# Tuning a nanobody against a KTSC domain-containing protein

The target is a KTSC domain-containing protein, possibly just one domain of it: MSIPEMVPVASSNVAEIGHDANTEVLFIRFNDGSLYTYKGVPVFEYEGLLSADSVGSYLHRNIKGNYPYERIG

The starting binder is a nanobody, numbered sequentially along its chain: QVQLQESGGGLVQAGGSLRLSCAASGRTDSINSMGWFRQAPGKEREFVATVDLYTGKTVYADFVKGRFTLSRDNAKNMVYLQMNSLKPEDTAVYYCGASKHFHPTTDLEDYNYWGQGTQVTVSS

Predicted starting complex, target first:
Amino acid sequence: MSIPEMVPVASSNVAEIGHDANTEVLFIRFNDGSLYTYKGVPVFEYEGLLSADSVGSYLHRNIKGNYPYERIG
Amino acid sequence: QVQLQESGGGLVQAGGSLRLSCAASGRTDSINSMGWFRQAPGKEREFVATVDLYTGKTVYADFVKGRFTLSRDNAKNMVYLQMNSLKPEDTAVYYCGASKHFHPTTDLEDYNYWGQGTQVTVSS
């Protein structure tokens, strides 16, 4: 699995985020160093994360319960 | 930063029920899940149940087999473990734990905060 460009974010939980539009995989690196993938995430969700007032809150509301996920690191 | 206080333990006969409570205080916005572990004399602390504080998703250890139900009251920063059909092998100190992990976890090492424990004793 190729990891896309990861963008640093200001968040108490999240260090950086990335998205592969071709595969629709969202990548989240958390501040504890763990790396997660979320499958089937359309680009508008990634754009929402980039513009969110709180990345953590966006993840809780829109991503965490709606897309299958897997820890890969 | 987060303090956990258990209550509700006690002595009960086999087949009986108990309801454990865990109150969280302090920086509770920093935790994402709360759960219960237990430790019987001479044994390792083992996972019982956990709940995602944002989604309400629960995970139970296999030995629970529907006998225990974990619920939450986010307004009060409380979780509850309703324990039914208790057996002597359920005798243990039950510890409330809280985790900063974004997703629920059953691994002891992923829990950042612990209560002091509450004794549950199930007599035959």

The site spans the target's helical residues L59 and H60, strand residues F30, S34, Y36, Y38, Y69 and R71, and loop residues N13, D32, K64 and G65. At the start, the binder's N32 and Y54 meet target H60, while its D52 and T55 meet target K64. From the binder's CDR3 loop, F102 rests against target F30, L59, H60 and K64, and H103 against target Y36, Y38, K64 and Y69.

All structures and outcomes here come from computation, so they are plausible but unmeasured. Each round makes one swap in the binder and compares the result with the best design so far.

## 1. What does N32D do in CDR1?

Predicted binding is improved, and the swap is kept. Like asparagine, aspartate hydrogen-bonds to target H60, but its negative charge adds a salt bridge with target K64, a likely source of the gain. Hydrogen bonds also appear from binder K57 to target Y69, and from binder H101 to the target's D32 and Y36.

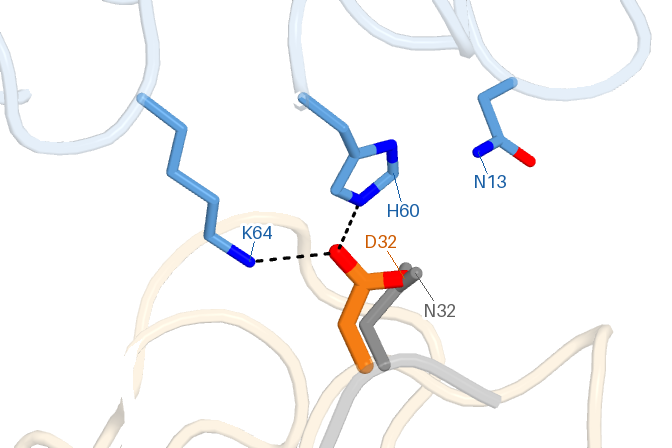
N32D near target N13, H60 and K64, with the old side chain gray, the new one orange and target residues blue. Dashes in these pictures mark polar contacts in a single prediction; the discussion ignores those that don't recur across predictions.

## 2. How does P104R fare in CDR3?

It is predicted to weaken binding greatly, so proline stays. P104 only grazes target Y69, yet with arginine the complex cannot be modelled reliably. Proline restricts the backbone, so its job may be to shape the loop.

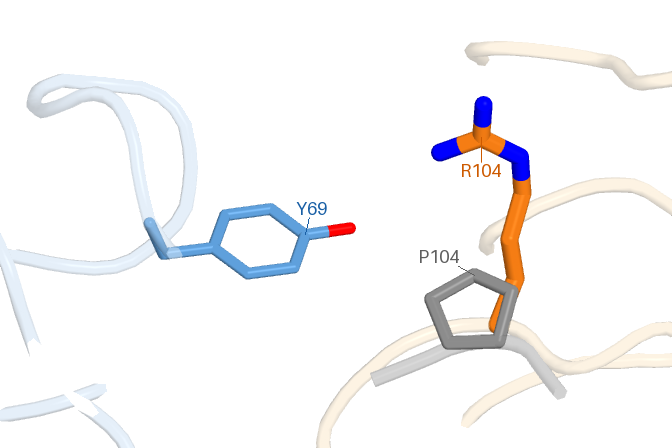
P104R beside target Y69.

## 3. What comes of D107R in CDR3?

Predicted affinity is higher, and R107 is carried forward. The aspartate has no lasting contact, whereas arginine lies against target R71. Both are positive, but arginines can stack their flat ends, which may offset the repulsion. Binder H101 also gains a hydrogen bond to target R71, and binder D52 settles against target K64.

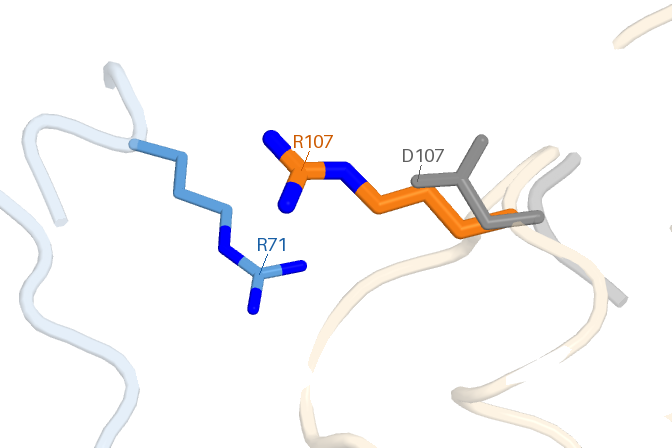
D107R beside target R71.

## 4. What happens with H101P in CDR3?

Predicted binding is sharply reduced, and the swap is dropped. Histidine hydrogen-bonds to the target's D32, Y36 and R71 and rests on Y36. Proline's side chain cannot make those bonds, which may be why no dependable binding arrangement emerges.

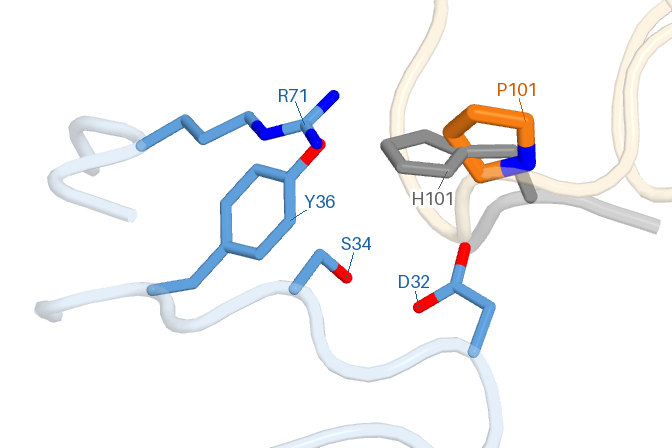
H101P among target D32, S34, Y36 and R71.

## 5. Where does T105D in CDR3 lead?

Predicted affinity is much lower, so threonine remains. T105 just brushes target R71, while aspartate contacts target K64 and forms a salt bridge with it. But the binder shifts, losing its K57 hydrogen bond to target Y69 and the packing of its D52 on target K64 and its H101 on target Y36. The new bridge apparently cannot repay that disruption.

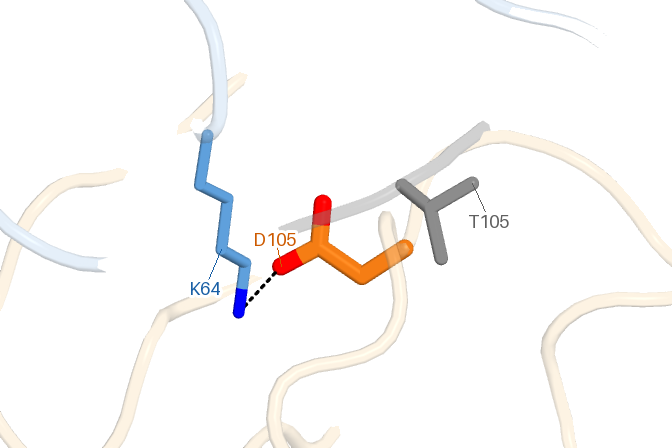
T105D near target K64, with the earlier binder overlaid on the variant's pose.

## 6. What is the effect of H101F?

This swap is predicted to weaken binding severely and is discarded. The binder's placement becomes uncertain. Phenylalanine offers a ring, but lacks the nitrogens that let histidine bond with the target's D32, Y36 and R71, so a ring alone seems insufficient.

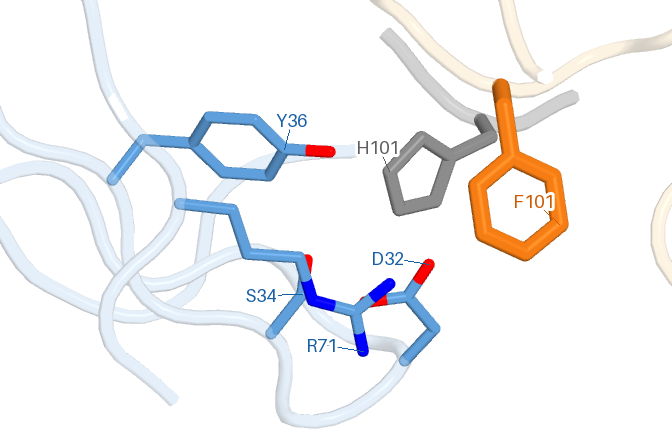
H101F among target D32, S34, Y36 and R71.

## 7. And what of H101Y?

Predicted affinity is far lower, again without a trustworthy complex, and histidine stays. Tyrosine can hydrogen-bond, but through a hydroxyl at the end of a longer side chain. Taken together, the swaps here suggest that both histidine's size and the placement of its nitrogens matter.

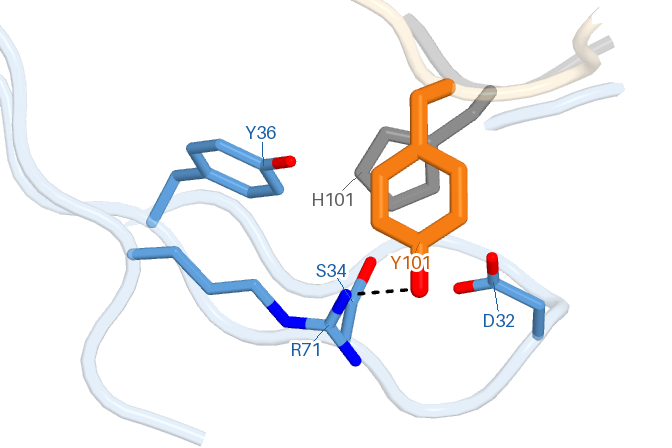
H101Y among target D32, S34, Y36 and R71.

## 8. How does D52Y play out in CDR2?

Predicted binding is heavily reduced, and this round changes nothing in the best design so far. D52 lies against target K64 and forms a salt bridge with it. Tyrosine removes the charge and adds bulk, and either could explain why the variant finds no convincing fit.

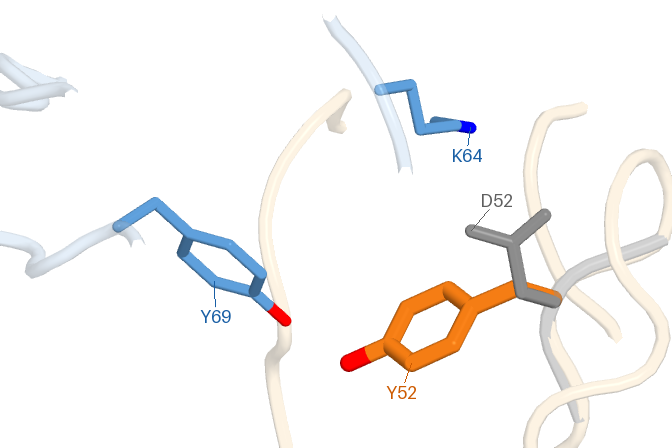
D52Y near target K64 and Y69, with the variant overlaid on the earlier design's pose.

## 9. What follows from D32N in CDR1?

Predicted affinity is much lower, so the binder keeps aspartate. Asparagine preserves the hydrogen bond to target H60 but loses the salt bridge with target K64, and binder R107 no longer rests on target R71. Since the two side chains are nearly the same shape, charge is the probable difference.

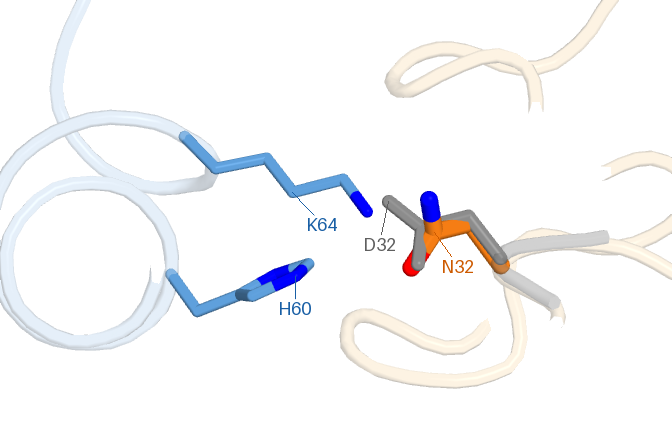
D32N beside target H60 and K64.

## 10. What does F102W do in CDR3?

It is predicted to weaken binding greatly and is set aside. F102 nestles among target F30, L59, H60 and K64, with its backbone hydrogen-bonded to K64. Tryptophan yields no reliable complex, perhaps because its larger ring system does not fit this space.

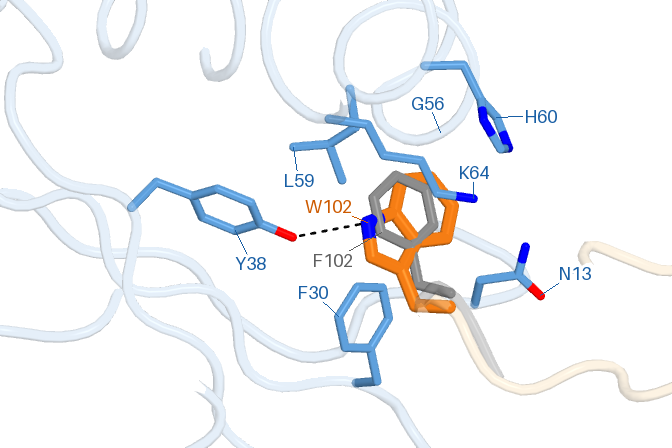
F102W among target N13, F30, Y38, G56, L59, H60 and K64.

## 11. How does K57F fare in CDR2?

Predicted binding is reduced, and lysine stays. K57 hydrogen-bonds to target Y69, whereas phenylalanine makes no persistent contact with the target. The position appears to want a polar partner for that tyrosine.

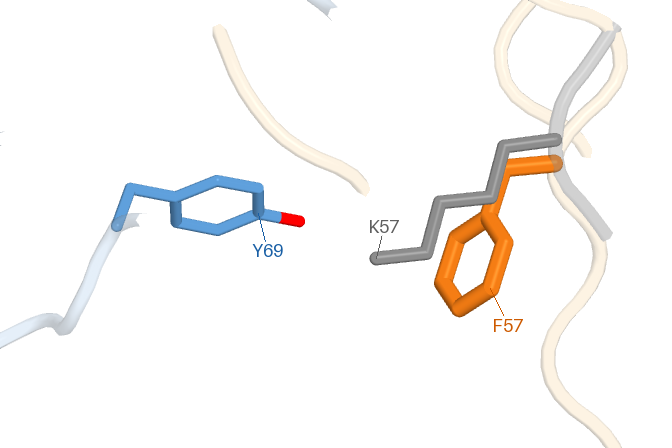
K57F beside target Y69.

## 12. What comes of H103N in CDR3?

Predicted affinity is far lower, so H103 is retained. Asparagine keeps the hydrogen bond to target Y38 and the packing on target Y36 and Y69, but stops packing on Y38, which binder F102 now touches. Binder H101 loses its hydrogen bond to target R71. Histidine's ring probably fills the space among these tyrosines better than a small amide.

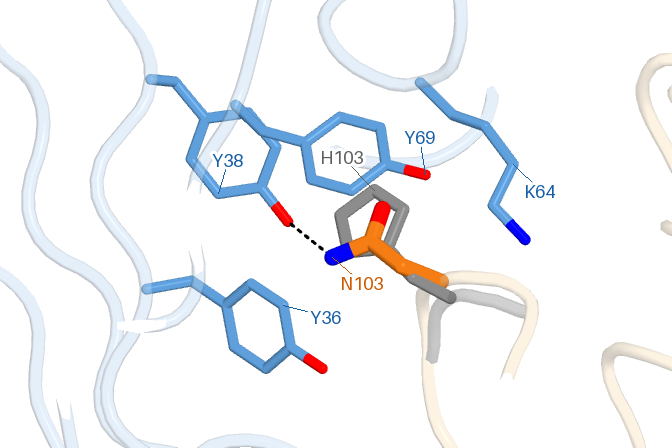
H103N among target Y36, Y38, K64 and Y69.

## 13. What happens with D110R in CDR3?

Predicted binding is drastically reduced, with no credible arrangement of the complex, and the swap is dropped. D110 forms a salt bridge with target R71. Arginine likely replaces that attraction with repulsion, in a region that already holds binder R107.

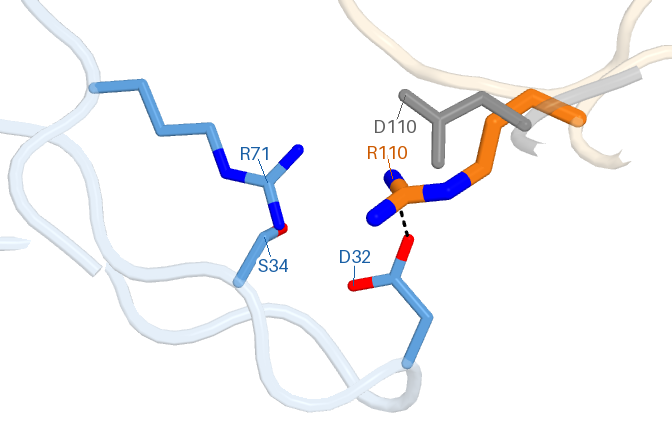
D110R near target D32, S34 and R71.

## 14. Where does K57E in CDR2 lead?

It is predicted to strengthen binding and joins the best design so far. Glutamate hydrogen-bonds to target Y69, as lysine does, and also packs against it. Since both charges are accommodated while phenylalanine loses contact, the gain may come from a snugger polar contact.

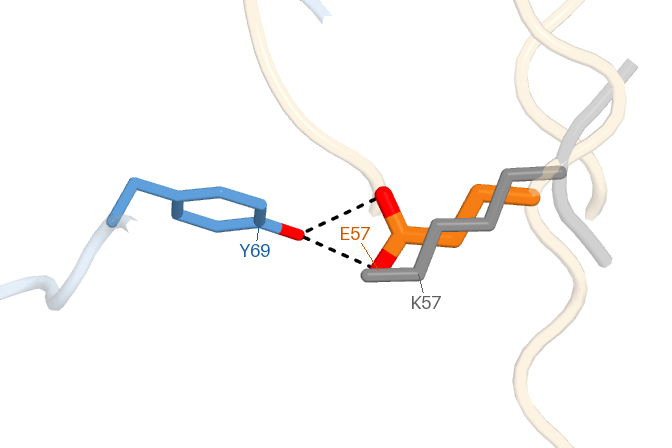
K57E beside target Y69.

## 15. What is the effect of T105M in CDR3?

Predicted affinity is lower, and threonine stays. Methionine trades a glancing contact with target R71 for one with target Y36. Meanwhile binder H101 loses its hydrogen bonds to both and its packing on Y36. Aspartate here also disturbs H101, so threonine may help keep that histidine seated.

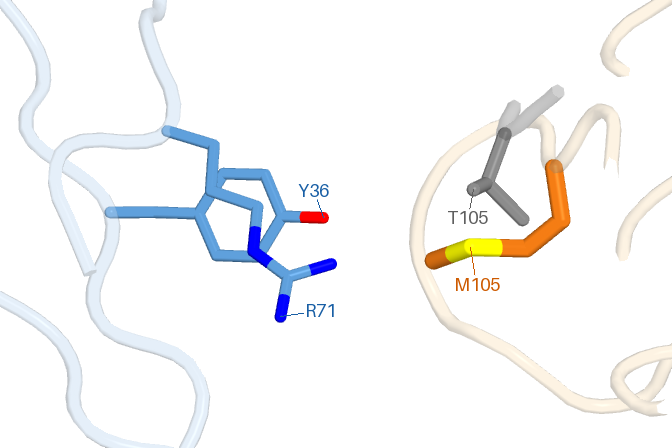
T105M near target Y36 and R71.

## 16. What does D32N do with E57 in place?

Predicted binding is reduced, and the binder again keeps aspartate. Asparagine only skims target H60 and K64, giving up both the hydrogen bond and the salt bridge, and binder D52 stops packing on target K64. As in rounds 1 and 9, the charged residue is favored.

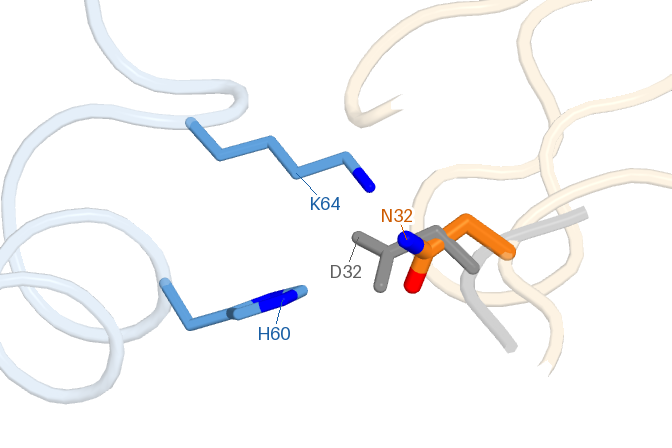
D32N beside target H60 and K64, in the binder carrying E57.

## The resulting design and what the target wants

The best design overall carries N32D, K57E and D107R. Its predicted binding is greatly improved over the start, and its interface is modelled with confidence: QVQLQESGGGLVQAGGSLRLSCAASGRTDSIDSMGWFRQAPGKEREFVATVDLYTGETVYADFVKGRFTLSRDNAKNMVYLQMNSLKPEDTAVYYCGASKHFHPTTRLEDYNYWGQGTQVTVSS

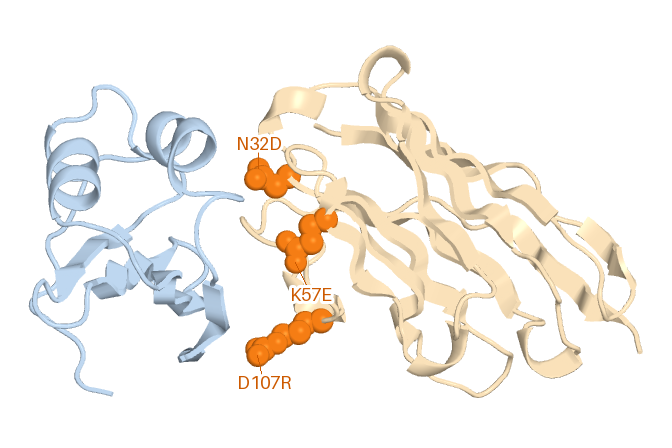
The whole final complex, with the target pale blue, the binder pale orange and the side chains that differ from the start as orange spheres.

The predictions favor aspartates at binder positions 32 and 52, paired with target K64. Binder Y54 and T55 rest on target H60 and K64 respectively, though neither is varied here. At binder position 57, glutamate is the preferred polar partner for target Y69.

In CDR3, the predictions favor histidine at 101 to bond with the target's D32, Y36 and R71, phenylalanine at 102 against target F30, L59, H60 and K64, and histidine at 103 among the target's tyrosines. Target R71 accepts both a salt bridge from binder D110 and packing from binder R107, so charge alone is an incomplete guide.

They argue against removing the binder's negative charge at 32, 52 or 110, enlarging its rings at 101 or 102, or giving up its ring at 103. They also favor leaving binder P104 and T105 alone: these scarcely touch the target, but appear to support the loop that carries much of the interface.